The surface that the binder covers is formed largely by strands, with loops and short helical stretches at its edges. It belongs to a DUF3000 domain-containing protein from Bifidobacterium, and the sequence used may be one domain of it. Greasy and aromatic side chains lie in its middle, and charged ones, arginines and glutamates, lie around them. The structures described here are models, and each verdict on binding comes from a computed estimate of the interface, not from a measurement.

Target sequence: MIPASMGYSGDMAEIYAFPMGVSAMTTQPLRAASFESDRGRTVPCVVLRAVDSVRSMTLRNGVAYREIPVSSDLADYGIGVRMDVMDGGPERTSGWIMILFSRLPREEWGSCWRCVAFASSSSPVTMHDTLTPTLTWDCLERMITGVEEETLGGTVSLNRDTSFGTLARYSAKSRRSGCELRVSWTPVSADDGSLDAGSQIDVWARFLKTLTADEEWKDPISD

Starting binder sequence: KKYTPIIYYFAFEENGKKYKEYFLIVTDEKGNIVFADSLTVPADYDVDKVFEIFEKKIKENFGL

The predicted pose of the binder on its target:
Amino acid sequence: MIPASMGYSGDMAEIYAFPMGVSAMTTQPLRAASFESDRGRTVPCVVLRAVDSVRSMTLRNGVAYREIPVSSDLADYGIGVRMDVMDGGPERTSGWIMILFSRLPREEWGSCWRCVAFASSSSPVTMHDTLTPTLTWDCLERMITGVEEETLGGTVSLNRDTSFGTLARYSAKSRRSGCELRVSWTPVSADDGSLDAGSQIDVWARFLKTLTADEEWKDPISD
Amino acid sequence: KKYTPIIYYFAFEENGKKYKEYFLIVTDEKGNIVFADSLTVPADYDVDKVFEIFEKKIKENFGL
């Protein structure tokens, strides 16, 4: 095998390390990517500030964070973070966010920045009221901040797992229902084009914890 | 209907076991992201089955 995996050099330049306690690939200087050797400065200052924002963010208890790569087919630069909620008991919630940057503003984004996020939540079907796509979306709309008006959009999909035969003893007793959210939005950036990327990641982490905790079902009263 | 699927993965290790996480991002003609998905599998999982899963999800989501 060829050392340094010559065909992989470019992708390594877009991977960023996270704070201690998160499994991540070791960051490489951009010079490790052979294609950057004669291009001069290839990383805009606002992107470096966004990375610094992520590195300095306060991590939420009960959430495991992991850096994920962002394909260069999506944007010129990206910060990707996967999150797993670790303290949800029987509920299993995970997701990720990718914060995208394009050197030139994209008309479709109305900005140089775009956020793309995914959430997947699964819980036993024991609820008095079932989780619905509309309730889930309304919760997201109330919680998410730093979003340019009328740029938030996505889908909520329901799924239900039912097992049969020999697998039924593991699944049918605790039939699970779940939803998946696929969301994108344009984050609000400062006048100089910089973005508090850590705040965007934290908002998504908080939303994932809310899906797990199901605060409306567990808190209530109800009436 | 002009949608562009972007599929990629990264490999990682957790508790001594090797995995791959595959990502599917779908964009429309204007570059809007209209669908996203991911799938974590063992590192030796058949990649053709991953593509079958993503193709099925695209067809279901977009009515194909």
């Amino acid at each position: 095998m060829i050392p340094a995996s010559m065909g992989y050099s470019g992708d390594m330049a877009e991977i960023y390390a996270f704070p201690m306690g998160v499994s991540a690939m070791t960051t490489q200087p951009l010079r490790a990517a052979s294609f950057e050797s004669d291009r001069g400065r290839t990383v805009p200052c606002v992107v470096l500030r966004a990375v610094d924002s992520v590195r300095s963010m306060t991590l939420r208890n009960g959430v495991a964070y992991r850096e994920i790569p962002v394909s260069s087919d999506l944007a010129d630069y990206g910060i990707g973070v996967r999150m797993d909620v670790m303290d949800g008991g029987p509920e299993r919630t995970s997701g990720w966010i990718m914060i995208l940057f394009s050197r030139l503003p994209r008309e479709e984004w109305g900005s140089c920045w775009r956020c793309v996020a995914f959430a997947s939540s699964s819980s036993p079907v024991t609820m008095h009221d079932t989780l619905t796509p509309t309730l889930t979306w309304d919760c997201l709309e109330r919680m998410i901040t730093g979003v340019e008006e009328e740029t938030l959009g996505g889908t909520v999909s329901l799924n239900r797992d039912t097992s049969f035969g020999t697998l039924a003893r593991y699944s049918a007793k605790s039939r699970r229902s779940g939803c998946e959210l696929r969301v994108s939005w344009t984050p609000v950036s400062a006048d100089d084009g910089s973005l508090d990327a850590g705040s965007q990641i934290d908002v998504w982490a908080r939303f994932l914890k809310t899906l797990t905790a199901d605060e409306e079902w567990k808190d209530p009263i109800s009436d | 209907k002009k949608y562009t699927p972007i599929i990629y993965y990264f490999a990682f290790e957790e508790n001594g076991k090797k995995y791959k996480e595959y990502f599917l991002i779908v964009t429309d003609e204007k570059g809007n992201i209209v669908f996203a998905d991911s799938l974590t599998v063992p590192a030796d999982y058949d990649v053709d089955k991953v593509f079958e899963i993503f193709e099925k999800k695209i067809k279901e989501n977009f009515g194909l």

The binder is a minibinder of 64 residues, and it meets the target mainly through three strands. On strand 1, Ile6 touches the target's Asp73 and Leu74, Tyr8 lies against Pro69, Val70 and Ser71 and hydrogen-bonds to the backbone of Pro69, Phe10 covers Arg66, Ile68 and Pro69, and Phe12 rests on Arg66. On strand 2, Glu21 forms salt bridges with the target's Arg66 and Arg82, Phe23 sits among Ile68, Trp96 and Met98, and Ile25 touches Leu74 and Trp96. On strand 3, Phe35 and Asp37 both meet the target's Arg182, the latter through a salt bridge, while Ala36 touches Trp96 and Ser38 hydrogen-bonds to it. In the loop between strands 2 and 3, Lys30 lies against the target's Glu108 and Ile33 against Val116. This starting binder is the first template. Each design below is compared with the template of the moment, which changes only when a design ranks better.

The first design carries the mutation Phe23His, and it is a poorer predicted binder than the template. Phe23 is on strand 2, where its ring contacts the target's Ile68, Trp96 and Met98. With histidine the model settles on no reliable placement, so the new contacts cannot be read. A likely reason is that histidine is smaller and more polar than phenylalanine, which suits a greasy pocket less well. The template is unchanged.

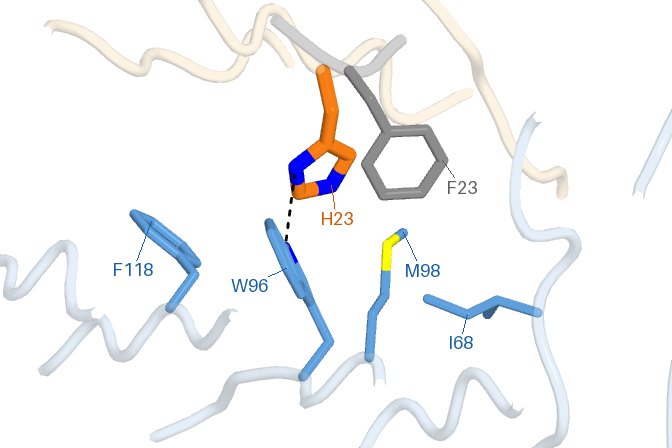
Phe23His in close-up, with the old side chain in gray, the new one in orange and the target's Ile68, Trp96, Met98 and Phe118 in blue. The close-ups each come from a single predicted structure, whose polar contacts are dashed; the discussion ignores those that don't recur across predictions.

Lys30Asn is predicted to be tolerated, with a ranking about level with the template. Lys30 sits in the loop after strand 2 and lies against the target's Glu108. Asparagine keeps no steady contact there, the pose shifts, and Ile6 on strand 1 loses its touch on Leu74. Since little changes in the ranking, the lysine's contact with Glu108 probably contributes little to the modelled interaction. The template keeps Lys30.

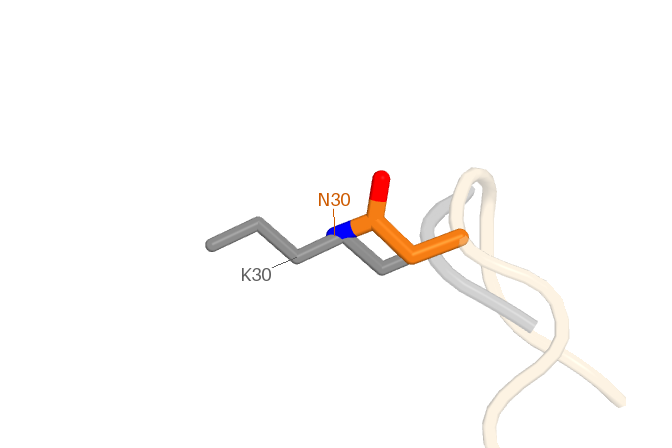
Lys30Asn in close-up, with the old binder laid onto the new pose and no target residue near enough to be drawn.

At the same loop position, Lys30Arg also leaves predicted binding about where it was. Here the positive charge is kept, and the arginine forms salt bridges with both Glu107 and Glu108 of the target, where the lysine only lay against Glu108. The pose shifts again, however, and two contacts on the strands are lost: Ile6 with Leu74, and Ile25 with Trp96. The new charge pairs may simply be offset by these losses. The template still has Lys30.

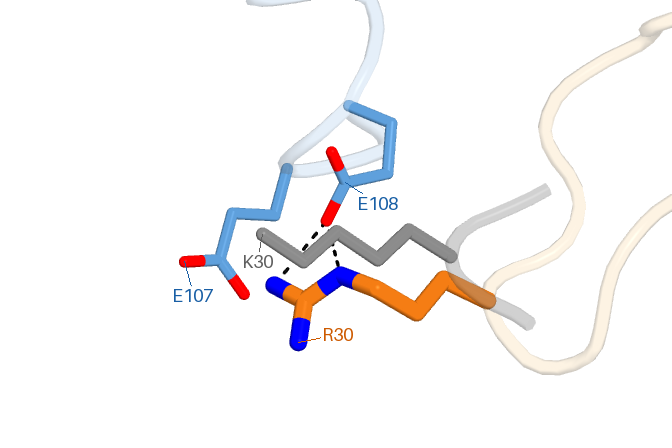
Lys30Arg in close-up, with the target's Glu107 and Glu108.

The next design returns to strand 2 with Phe23Trp, and it ranks worse than the template. The phenylalanine's neighbors are again the target's Ile68, Trp96 and Met98. Tryptophan is aromatic and greasy, as phenylalanine is, yet the model finds no dependable placement for the complex. The larger ring system may be too big for the space that the phenyl ring fills, although without a trustworthy pose this remains a guess. Phe23 stays in the template.

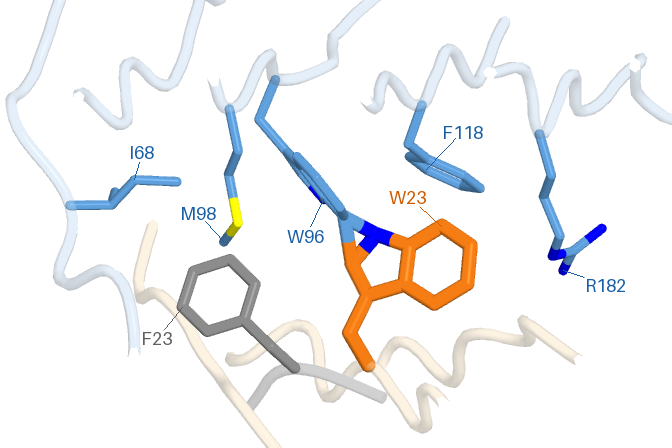
Phe23Trp in close-up, with the target's Ile68, Trp96, Met98, Phe118 and Arg182.

Tyr8Ile gives a poorer predicted binder. Tyr8, on strand 1, lies along the target's loop at Pro69, Val70 and Ser71, and its side chain hydrogen-bonds to the backbone of Pro69. Isoleucine has neither an aromatic ring nor a polar group, so it cannot replace that hydrogen bond. This may be why the modelled interaction weakens, but the model offers no reliable pose from which to check it. The template retains Tyr8.

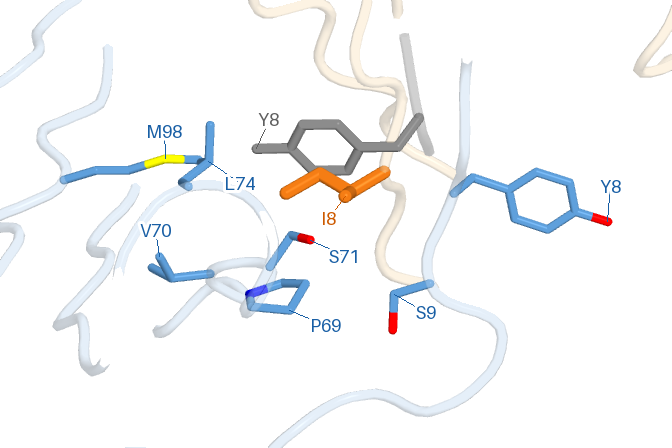
Tyr8Ile in close-up, with the target's Tyr8, Ser9, Pro69, Val70, Ser71, Leu74 and Met98.

Asn32Ser makes no real difference to the predicted ranking. Asn32 is in the loop between strands 2 and 3, at the margin of the interface, where it only grazes the target's Glu108. Serine does the same. The pose shifts, and Ile25 loses its contact with Trp96, but the ranking hardly responds. Exchanging one small polar side chain for another at so slight a contact would be expected to matter little. Asn32 remains in the template.

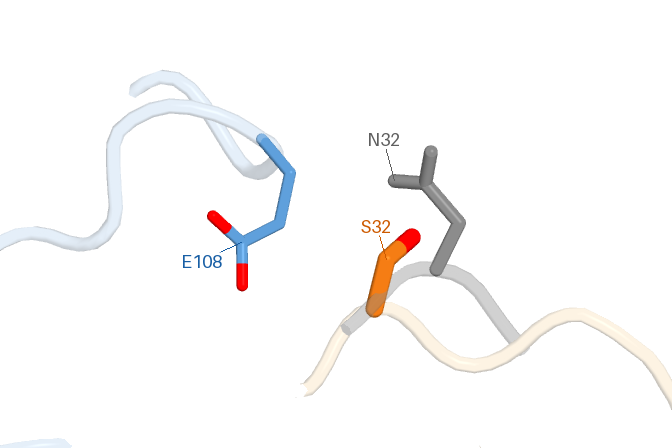
Asn32Ser in close-up, with the target's Glu108.

With Ser38Tyr, predicted binding is weaker than the template's. Ser38 is on strand 3, where it makes a hydrogen bond to the target's Trp96. Tyrosine also carries a hydroxyl group, but on a much larger side chain, and the model no longer gives a placement that can be trusted. The added bulk is the likeliest cause, since a small residue fits here in the template. Ser38 is kept.

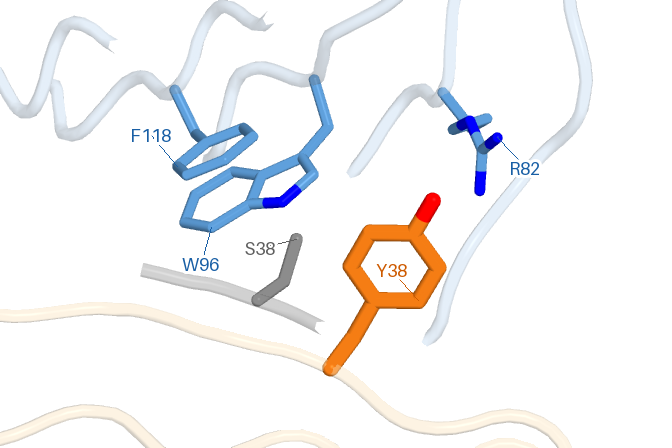
Ser38Tyr in close-up, with the target's Arg82, Trp96 and Phe118.

Phe12Lys is predicted to be damaging. Phe12, toward the end of strand 1, rests against the target's Arg66. Lysine would bring a positive charge close to that arginine, and repulsion between the two is a plausible reason for the poorer ranking. The design has no dependable modelled pose, so the contacts of the lysine itself are unknown. The template goes forward with Phe12.

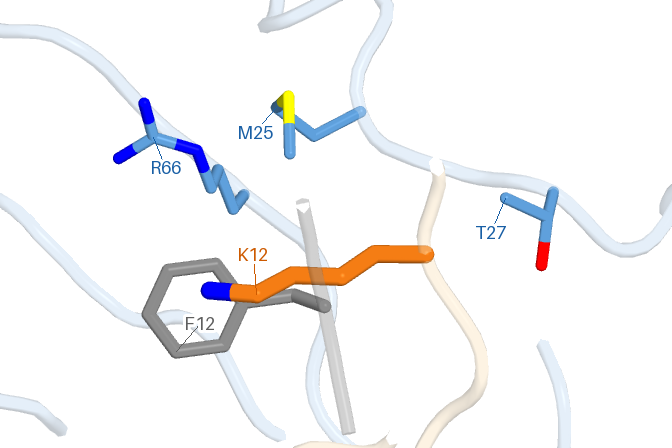
Phe12Lys in close-up, with the target's Met25, Thr27 and Arg66.

Phe10Asp is predicted to be advantageous, and the design ranks better than the template. Phe10, on strand 1, covers the target's Arg66, Ile68 and Pro69. Aspartate gives up the contact with Ile68, stays against Pro69 and forms a salt bridge with Arg66. The pose shifts as well, and Pro5 of the binder now touches the target's Met12. The gain probably comes from placing a negative charge beside the positive Arg66, although the shift may contribute. This design becomes the template, and Asp10 is carried forward.

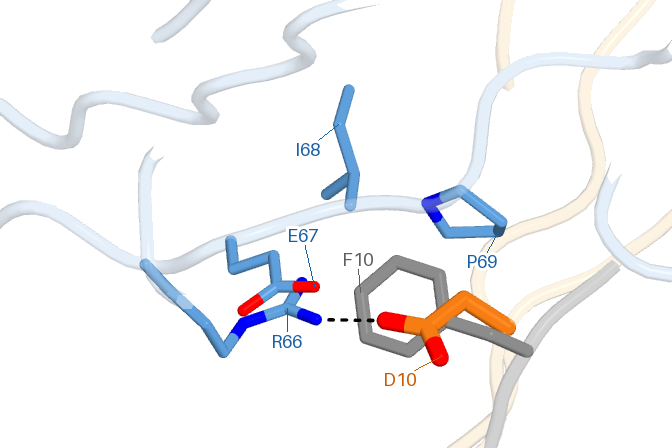
Phe10Asp in close-up, with the old binder laid onto the new pose and the target's Arg66, Glu67, Ile68 and Pro69.

On that template, Ala36Asp is a far poorer predicted binder. Ala36 lies in strand 3, where its backbone hydrogen-bonds to the target's Arg182 and its small side chain touches Trp96. One might expect an acid to be welcome near an arginine, but the model finds no confident arrangement for this design. A charged group facing the greasy surface around Trp96 may cost more than any attraction to Arg182 returns. The template keeps Ala36 along with Asp10.

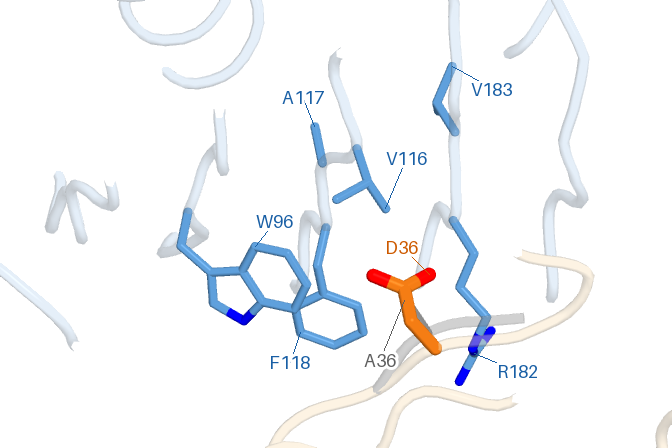
Ala36Asp in close-up, laid onto the earlier design's pose, with the target's Trp96, Val116, Ala117, Phe118, Arg182 and Val183.

Tyr8Trp makes a far better predicted binder than the template. In the template, Tyr8 touches the target's Pro69 and Ser71 and hydrogen-bonds to the backbone of Pro69. Tryptophan keeps that hydrogen bond and both contacts, and it extends to Val70, Leu74 and Met98. Elsewhere the shifted pose exchanges contacts: Ile25 gains Val116 but loses Met98, Ser38 gains Phe118, Pro5 loses Met12 and Ala36 loses Trp96. The larger aromatic surface, with the hydrogen bond retained, is the most likely source of the gain. The new template carries Trp8 and Asp10.

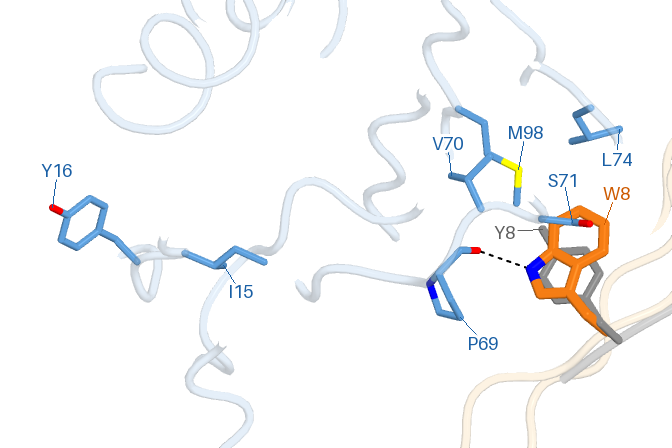
Tyr8Trp in close-up, with the target's Ile15, Tyr16, Pro69, Val70, Ser71, Leu74 and Met98.

Asn32Asp leaves the predicted ranking essentially unchanged. In this template Asn32, in the loop, lies against the target's Glu108, and aspartate lies there too, with a small shift in the pose. Two acids side by side would normally be expected to repel each other, yet no clear penalty appears. Perhaps the charges are exposed enough to water for the effect to be weak. The template continues with Asn32.

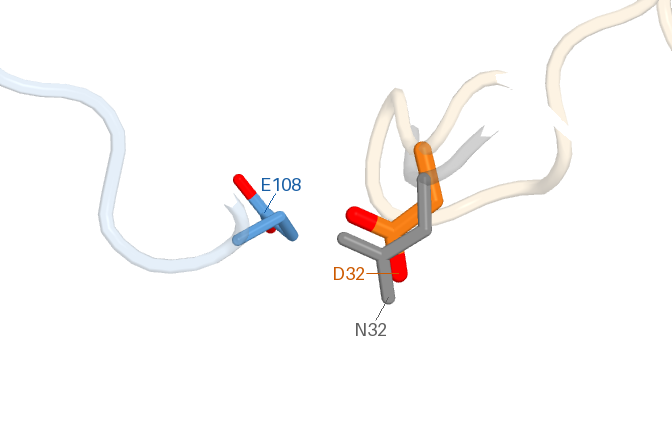
Asn32Asp in close-up, with the target's Glu108.

Ala36Trp, on strand 3, strengthens the modelled interaction, and the design ranks better than the template. Before the change, Ala36 offers only its backbone hydrogen bond to the target's Arg182. Tryptophan keeps that bond, and its side chain adds another to the backbone of Ala117 while spreading over Trp96, Val116, Phe118, Arg182, Val183 and Ser184. The pose shifts, Thr40 gains a hydrogen bond to Arg82, and Ile25 and Ile33 lose their contacts with Val116. The large greasy ring system probably accounts for much of the improvement, because it covers surface that alanine is too small to reach. The template now holds Trp8, Asp10 and Trp36.

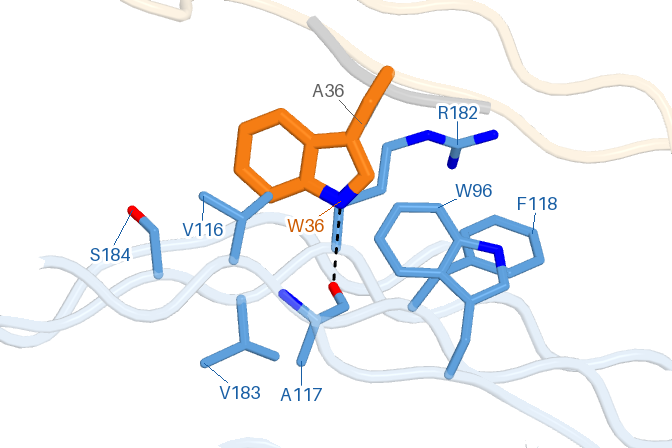
Ala36Trp in close-up, with the old binder laid onto the new pose and the target's Trp96, Val116, Ala117, Phe118, Arg182, Val183 and Ser184.

Ile25Phe is a far poorer predicted binder. In the template Ile25, on strand 2, touches the target's Leu74. Phenylalanine leaves Leu74 for Trp96 and Phe118, and the whole binder adopts a different pose. Those two aromatic residues are also neighbors of Trp36 in the template, so the larger side chain may be competing for space that is already taken. Ile25 stays in the template.

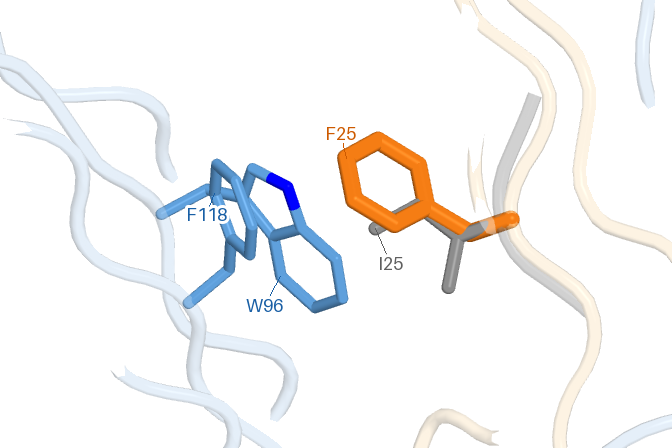
Ile25Phe in close-up, with the old binder laid onto the new pose and the target's Trp96 and Phe118.

Thr40Ser is predicted to be tolerated, with no clear change in ranking. Thr40, near the end of strand 3, hydrogen-bonds to the target's Arg82. Serine has the same hydroxyl group, but in a slightly shifted pose it makes only marginal contact with that arginine. The hydrogen bond therefore seems to add little to predicted binding. The template retains Thr40.

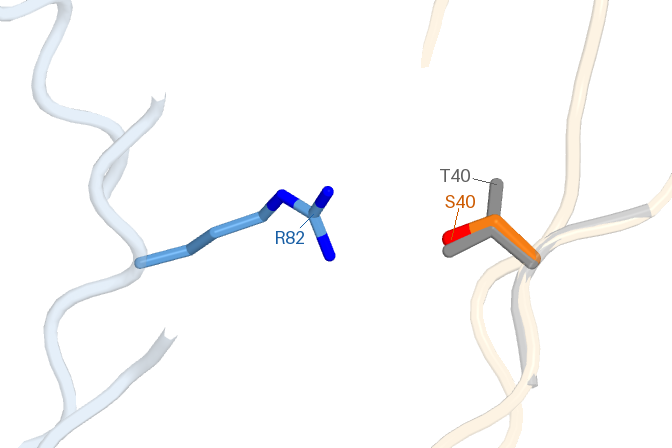
Thr40Ser in close-up, with the old binder laid onto the new pose and the target's Arg82.

The best design overall is the template with Tyr8Trp/Phe10Asp/Ala36Trp. It ranks far better than the starting binder, and its modelled interface is a confident one, though whether it binds in reality is unknown.

Final binder sequence: KKYTPIIWYDAFEENGKKYKEYFLIVTDEKGNIVFWDSLTVPADYDVDKVFEIFEKKIKENFGL

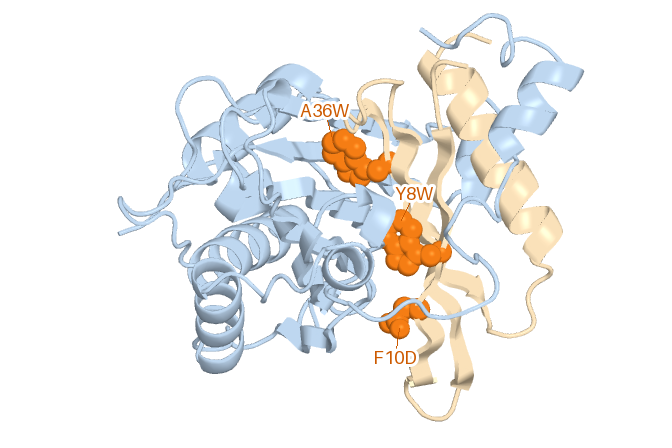
The whole final complex, with the target in pale blue, the binder in pale orange and the mutated side chains as orange spheres.

For this target, the predictions favor a binder whose strands place broad aromatic side chains on the greasy surface and acids beside the arginines. Position 8 carries much of the interface: it favors a large aromatic residue that can also hydrogen-bond to the backbone of the target's Pro69, with tryptophan ahead of tyrosine and isoleucine poorer than tyrosine. Position 36 favors tryptophan, which covers the area from Trp96 to Ser184, whereas aspartate is strongly disfavored there. Position 10 favors aspartate, beside the target's Arg66. Each of these gains came from a single mutation, but the pose shifted every time, so the new side chain may not deserve all the credit.

Other positions are best left as they are, as far as they were tested. Position 23 favors phenylalanine over both the more polar histidine and the bulkier tryptophan. Position 25 favors isoleucine over phenylalanine, at least with Trp36 in place, and position 38 favors a small serine over tyrosine. Position 12 favors phenylalanine over lysine, whose charge matches that of the nearby Arg66. Glu21 and Asp37 form salt bridges with the target's arginines in the final model and fit the same pattern, but neither was varied, so their importance is untested.

The loop near the target's Glu108 offers little. Changes at positions 30 and 32 barely alter predicted binding, even when they add salt bridges or an acid, and the same holds for the exchange of threonine for serine at position 40. What the predictions advise against is a charge facing the greasy center, a positive charge beside Arg66, and extra bulk where a smaller side chain already fits. Size helps at positions 8 and 36, but not at 23, 25 or 38, so it has to be judged position by position.